Engineer: The target is shikimate kinase from Betaproteobacteria.

Target sequence: MPNIQLVGIFIVSKQNNIFLIGLMGAGKTTIGKQLSQRLGKTFYDTDHEVEKRTGVKVSVIFELEGEAGFRKREAGVIKDLALLDDIVLATGGGAVLSEANRQVLQNNGHVIYLRAAVDDLWKRMRWDKQRPLLQNVDIRATLEALYTERHPLYTETANLIVDTGRHPAAVLINQIKKAYLKR

Starting minibinder: MKTAEEVFEELKIDMEKIAKAQGYDLEKAEKAIKELEEMYLAADREGDSNGLTNNEAIEFFVIIKLAAK

Here is the predicted structure of the unmutated complex.
């Protein structure tokens, strides 16, 4: 093909990014690292990048600047990283709350929603039924509320939805790699 | 080489600092920390590679506090 256009080359570069979205505990970092190794891509994690740029732990940002300060820094990291080529990015579970973040991810790569059912997350967390539970904090209800709020946003942002929690990571990575390479 | 209990003790200190600095209800914050400890340690005992990362535990704590405000 002697007439490959620069726009075609740029589009291929843009499509070489993989962005992982989904609730905390869905395995974005673990799956993302293994996926990047399998595809020869550079791995990034938004929380780690925030820490690298600020020089402090995420907890310090929440302490000093609250959630709003963290979200502002998160958005800046996503904007910059999405412009790179040939990466796998594991995003924080709340990244999709920002419309700007959703647009940046959708415009610059292949977005994969790692969907974990609340019931599966909850069952993994509750191994000792005889241990007393604290009654004034309802972790299950919090997980349900997070799912209800964020699932529509993850779904509308994603190019591919992969159900986690029922398969080993290697199975999921092979499934994702196969789907990605066929694009 | 830190145990999961030792790692969570560090997270607990961080969560307490957040709660004090951001004006969370301290009684509710302590209860949230206790439940998160159970989740964190249970995932570790099961060898669950998909458990919460340390930063995910911090963020989940912040979310629980917002719901309890």
């Amino acid at each position: 093909m002697p007439n490959i256009q620069l726009v075609g080359i740029f589009i291929v570069s843009k499509q070489n990014n993989i962005f992982l979205i989904g609730l905390m505990g869905a395995g974005k970092t673990t799956i993302g690292k293994q996926l990047s190794q399998r595809l020869g891509k550079t791995f990034y994690d938004t929380d780690h990048e925030v820490e690298k740029r600020t020089g402090v732990k995420v907890s310090v940002i929440f302490e000093l600047e609250g959630e709003a300060g963290f979200r502002k820094r998160e958005a800046g990291v996503i904007k910059d990283l999405a412009l790179l080529d040939d990466i796998v990015l594991a995003t924080g579970g709340g990244a999709v709350l920002s419309e700007a973040n959703r647009q940046v991810l959708q415009n610059n790569g292949h977005v994969i929603y790692l969907r974990a059912a609340v019931d599966d997350l909850w069952k993994r967390m509750r191994w000792d039924k005889q241990r007393p539970l604290l009654q004034n904090v309802d972790i299950r209800a919090t997980l349900e509320a997070l799912y209800t709020e964020r699932h529509p946003l993850y779904t509308e942002t994603a190019n591919l939805i992969v159900d986690t929690g029922r398969h080993p990571a290697a199975v999921l990575i092979n499934q994702i790699k196969k789907a990605y390479l066929k694009r | 080489m830190k145990t999961a209990e030792e790692v969570f003790e560090e997270l607990k200190i961080d969560m307490e600092k957040i709660a004090k600095a951001q004006g969370y209800d301290l009684e509710k914050a302590e209860k949230a920390i206790k439940e998160l400890e159970e989740m964190y340690l249970a995932a570790d005992r099961e060898g669950d590679s998909n458990g919460l990362t340390n930063n995910e535990a911090i963020e989940f704590f912040v979310i629980i506090k917002l719901a309890a405000k």

All structures and effects here come from a prediction model, with no binding measured.

What does A42I+D48Q do to the binder?

Analyst: The modelled interaction stays about as strong, so the starting design remains the template. In helix 2, position 42 trades the target's Trp127 for Leu121, while loop residue 48 loses its salt bridge to Arg124. The binder shifts and its Glu46 pairs with Arg124 instead, which may compensate.

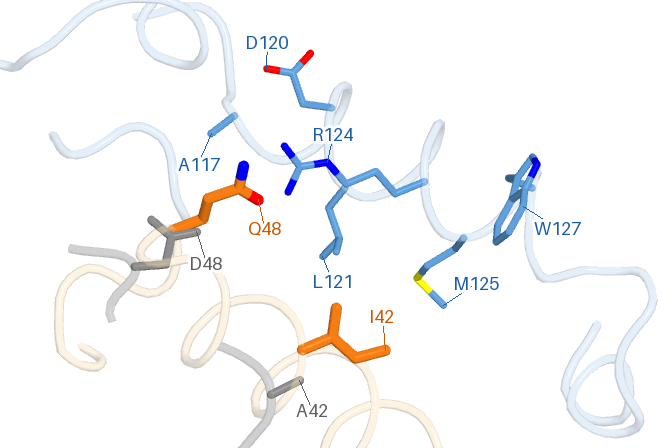
A42I+D48Q near target Leu121, Arg124 and Trp127, with old side chains gray, new ones orange and target residues blue. Throughout, dashed lines are the polar contacts of just the one model drawn; some don't hold up in repeat predictions, and the text doesn't count them.

Engineer: What about E56I+E59L, in helix 3?

Analyst: That mutant is expected to be a far weaker binder, with no reliable placement. In the template, Glu56 pairs with the target's Lys28 and hydrogen-bonds to the Gly25 backbone, while Glu59 pairs with Arg71. Hydrocarbon side chains can do none of this, a likely cause.

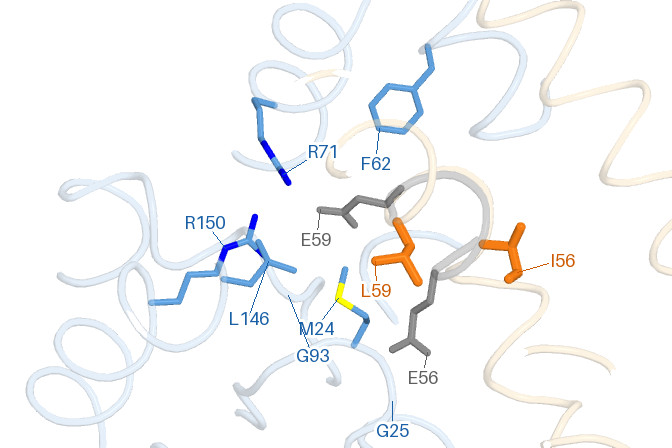
E56I+E59L laid onto the earlier pose, near target Met24, Gly25 and Arg71.

Engineer: And K17R+L36I?

Analyst: The modelled interaction gets stronger, and this becomes the template. On helix 1, Lys17 only rests against the target's Glu63, whereas Arg17 forms a salt bridge with it, despite the like charge of target Lys57 nearby. In helix 2, Leu36 grazes the target's Ile139 and Ile36 has no lasting contact. The bridge is a plausible explanation, but the replacements come together.

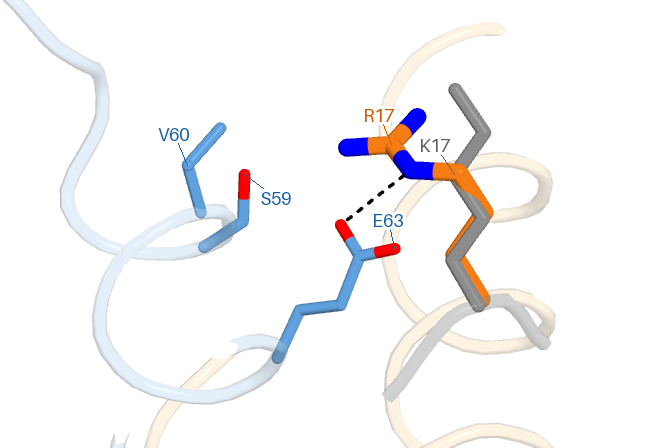
K17R beside target Ser59, Val60 and Glu63.

Engineer: How does I18N+Q22F fare, also in helix 1?

Analyst: Predicted binding is much weaker, and the binder finds no dependable pose. Ile18 normally lies against the target's Ser59, Phe62 and Glu63, and Gln22 hydrogen-bonds to the backbone of the latter two. Asparagine offers less nonpolar surface and a phenyl ring cannot make those bonds, so either replacement could be responsible.

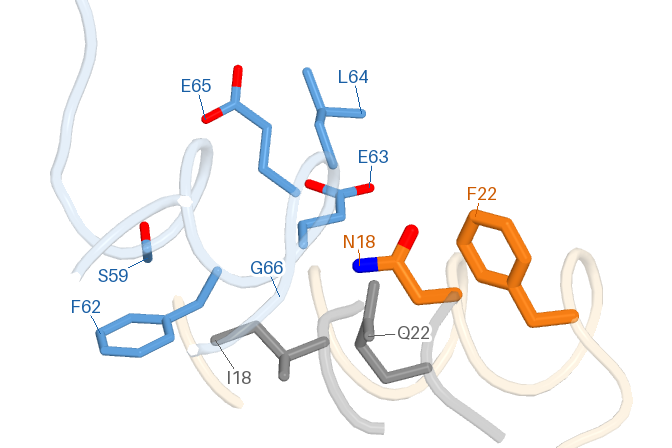
I18N+Q22F laid onto the earlier pose, near target Ser59, Phe62 and Glu63.

Engineer: What happens with V62L+A68M?

Analyst: The modelled interaction weakens sharply. Leu62 in helix 3 touches the target's Phe62 just as valine does, and loop residue 68 has no steady contact either way. The binder's Phe60 loses target Leu146, but the contacts don't explain so large a drop.

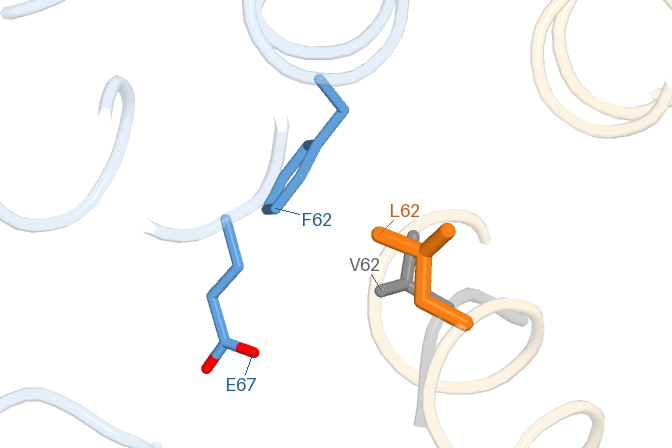
V62L beside target Phe62 and Glu67.

Engineer: And A42S+N50F?

Analyst: Expected strength is essentially unchanged, so the template stays. Loop residue Asn50 touches the target's Ala26, whereas the larger Phe50 reaches Gly27, Thr30, Ile31, Arg124, Ala169 and Leu172. Position 42 makes only glancing contact before and after. The binder's Asp48 bridge and Lys31 contact with target Leu134 disappear, perhaps offsetting the new packing.

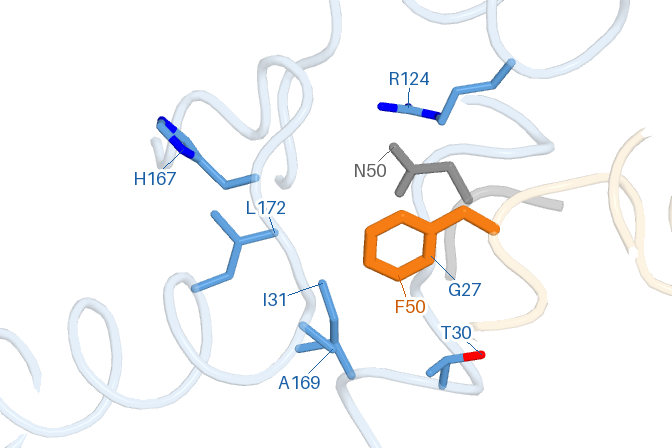
N50F among target Thr30, Ile31, Arg124, Ala169 and Leu172.

Engineer: What does A43S+V62T give?

Analyst: A weaker binder, the model predicts. Position 43 in helix 2 hardly meets the target in either form. Threonine swaps one of Val62's methyls for a hydroxyl and only brushes the target's Phe62, suggesting that the ring prefers a nonpolar neighbor. The pose also moves, breaking the binder's Asp48 bridge.

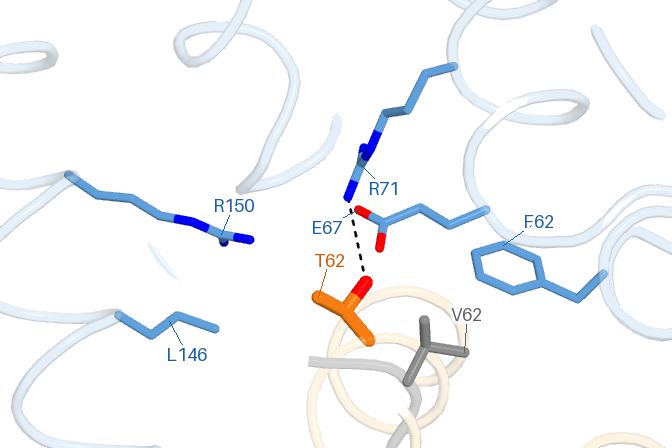
V62T near target Phe62, Glu67 and Arg71.

Engineer: How about R17Y+D48E?

Analyst: The modelled interaction gets much weaker. Tyr17 hydrogen-bonds to the target's Glu63 but has no charge to pair with it. Glu48 keeps its charge yet loses target Arg124, and the binder shifts. Giving up both bridges together may account for the drop.

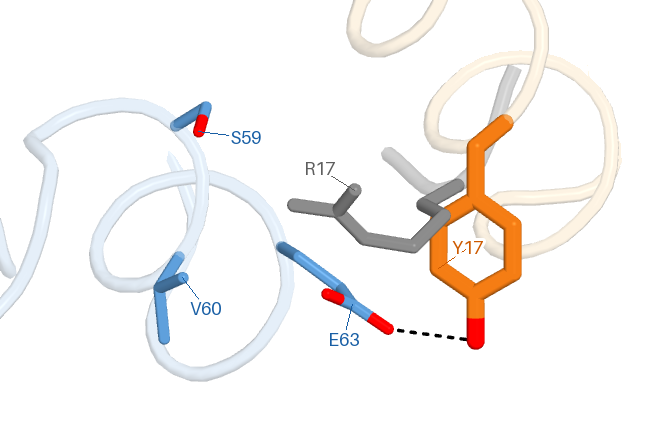
R17Y beside target Ser59, Val60 and Glu63.

Engineer: And M39K+E59D?

Analyst: This one is expected to bind more weakly. In helix 2, Met39 sits against the target's Met125, while the charged Lys39 meets Trp122 instead. The shorter Asp59 gives up target Arg71 for Arg150 and the Met24 backbone. The pose shifts, and the new partners apparently don't make up for the old.

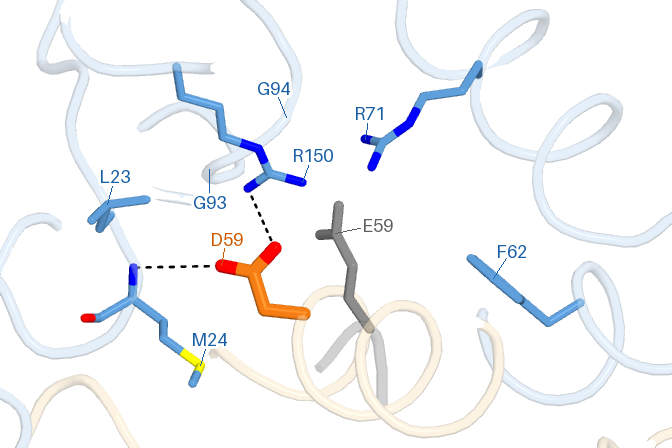
E59D near target Met24, Arg71 and Arg150.

Engineer: What comes of R17Y+E56R?

Analyst: Predicted strength falls steeply. Tyr17 again lacks the bridge to the target's Glu63. Reversing the charge at 56 abandons target Met24, Gly25 and Lys28 for salt bridges to Asp45 and Asp47. The binder moves and its Asn55 loses target Asp47 and Glu51, so new bridges alone are no assurance of a better fit.

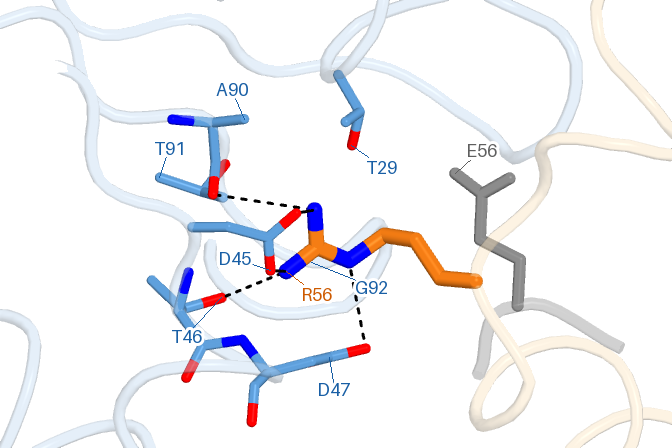
E56R near target Asp45, Thr46 and Asp47.

Engineer: And R17K+I63L?

Analyst: The modelled interaction holds about level, and the template is kept. Lys17 still touches the target's Glu63, without the bridge, and Leu63 in helix 3 takes over isoleucine's contact with target Leu146. Both replacements preserve side-chain character, and the result cautions against crediting too much to the Arg17 bridge.

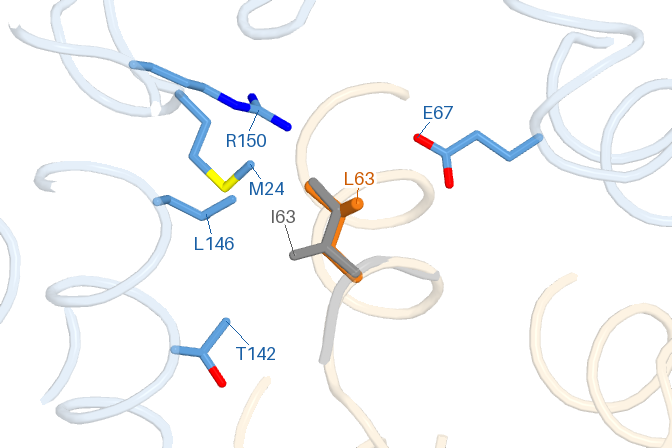
I63L near target Met24, Thr142 and Leu146.

Engineer: What about K31E+N50F?

Analyst: It is expected to be a stronger binder and becomes the template. In helix 2, Lys31 touches the target's Leu134 and Val137; Glu31 keeps Val137 and hydrogen-bonds to the Asn136 backbone. Phe50 again covers the largely nonpolar patch around target Ile31, Ala169 and Leu172, this time without costing the binder's Asp48 bridge. Since N50F brings no gain alongside A42S, its benefit may depend on the accompanying replacement.

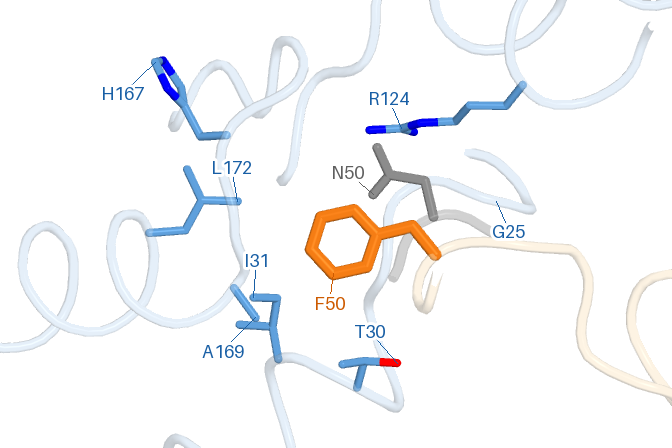
N50F among target Thr30, Ile31, Arg124, Ala169 and Leu172.

Engineer: How does I18T+I63M compare with that template?

Analyst: Its modelled interaction is far weaker. Met63 maintains contact with the target's Leu146, but the smaller, more polar Thr18 only skims Ser59, Phe62 and Glu63. As with Asn18, lost nonpolar packing is a likely cause, though neither is tested alone.

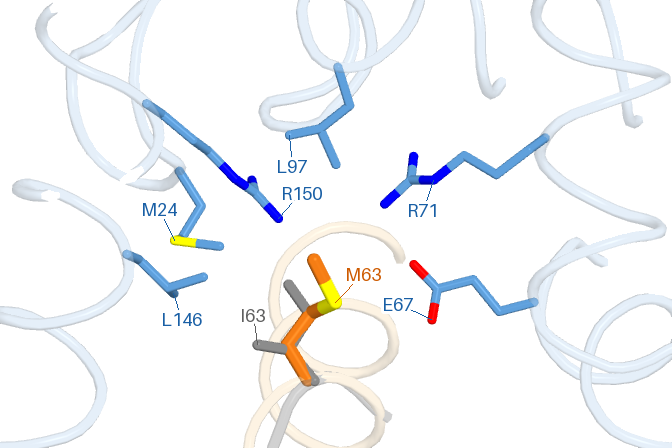
I63M near target Met24, Leu146 and Arg150.

Engineer: And A42F+V62Y?

Analyst: A much weaker binder is expected. Ala42 nestles against the target's Met125 and Trp127, whereas Phe42 meets Arg124 and Trp127. Tyr62 leaves target Phe62 for Glu67. The binder also loses its Asp48 bridge and the contact between its Arg45 and Trp127, so the rings may be too bulky.

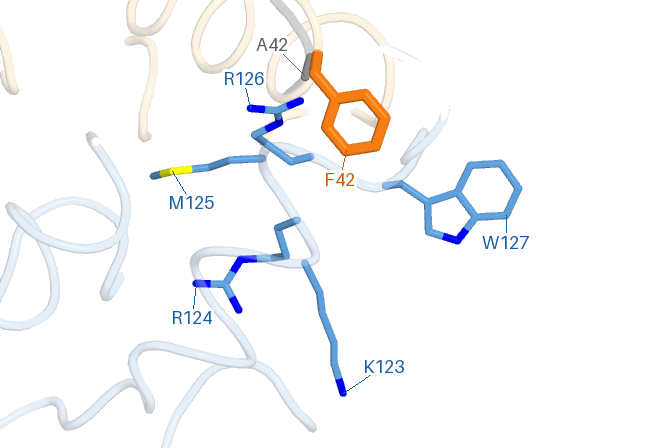
A42F near target Arg124, Met125 and Trp127.

Engineer: What does M39F+F60S do?

Analyst: It weakens the modelled interaction. Phe60 in helix 3 fills a hydrophobic site formed by the target's Met24, Ile139, Thr142, Leu143 and Leu146; little Ser60 only grazes Met24. Phe39 keeps target Met125 but swaps Ile139 for Leu121. The vacated site probably contributes to the loss.

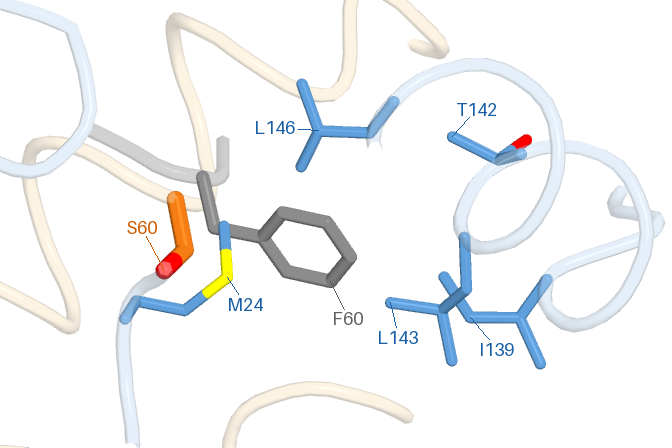
F60S near target Met24, Ile139, Leu143 and Leu146.

Engineer: And L52Y+N55K?

Analyst: Binding is predicted to be weaker. In the loop, Tyr52 retains leucine's contacts with the target's Met24 and Met125. In helix 3, Asn55 hydrogen-bonds to target Glu51 and touches Asp47 and Val58, whereas Lys55 merely brushes Thr29 and Asp47. Despite the acidic surroundings, a short polar group seems to fit better.

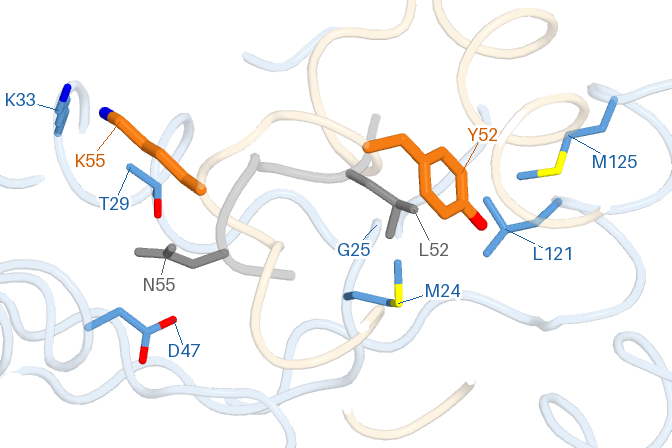
L52Y+N55K near target Met24, Thr29, Asp47 and Met125.

Engineer: What about E56V+F60Y?

Analyst: The modelled interaction is greatly weakened. Val56 still touches the target's Met24 but loses the Gly25 and Lys28 bonds. Tyr60 brings a hydroxyl into the hydrophobic site and loses target Thr142 and Leu146. Both changes plausibly hurt.

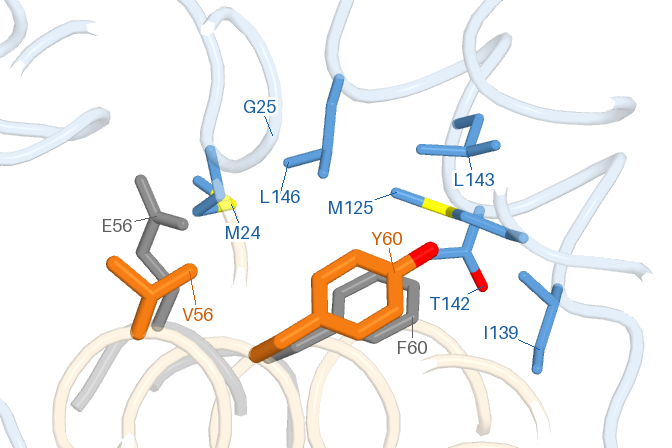
E56V+F60Y near target Met24, Gly25, Ile139 and Leu146.

Engineer: Which design is best overall?

Analyst: The template carrying K17R+L36I+K31E+N50F. It is expected to be a stronger binder than the starting design, and its interface is confidently predicted.

Final sequence: MKTAEEVFEELKIDMERIAKAQGYDLEKAEEAIKEIEEMYLAADREGDSFGLTNNEAIEFFVIIKLAAK

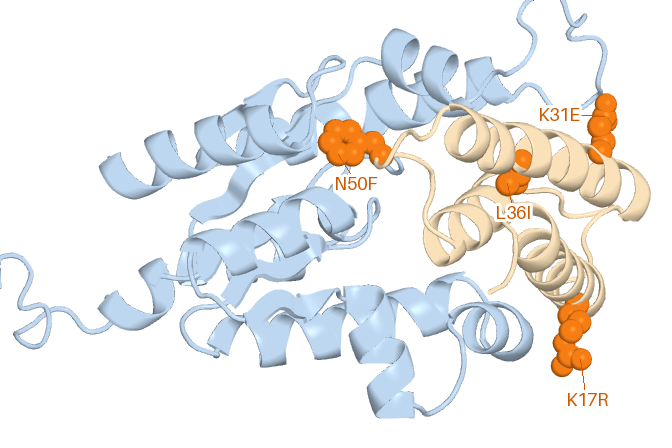
The final complex, with the target pale blue, the binder pale orange and side chains that differ from the start as orange spheres.

Engineer: So what does this target want from a binder?

Analyst: With the caveat that every replacement comes in a pair, the predictions favor a helix 3 that combines charge with hydrophobic packing. Glu56 and Glu59 meet the target's Lys28 and Arg71, and Asn55 bonds to its Glu51. Phe60 fills the site around target Met24 and Ile139, Val62 meets the target's Phe62, and isoleucine or leucine at 63 covers Leu146.

On helix 1, they favor nonpolar Ile18, hydrogen-bonding Gln22 and a positive residue at 17, all facing the target's Phe62 and Glu63 region. Elsewhere on the binder, they favor keeping Met39 and combining Glu31 with Phe50, which reach the target's Asn136 loop and Leu172 patch respectively.

They argue against removing the acids at 56 and 59, putting polar groups at 18 or 60, placing tyrosine at 17 or lysine at 55, and making 62 bulkier or more polar.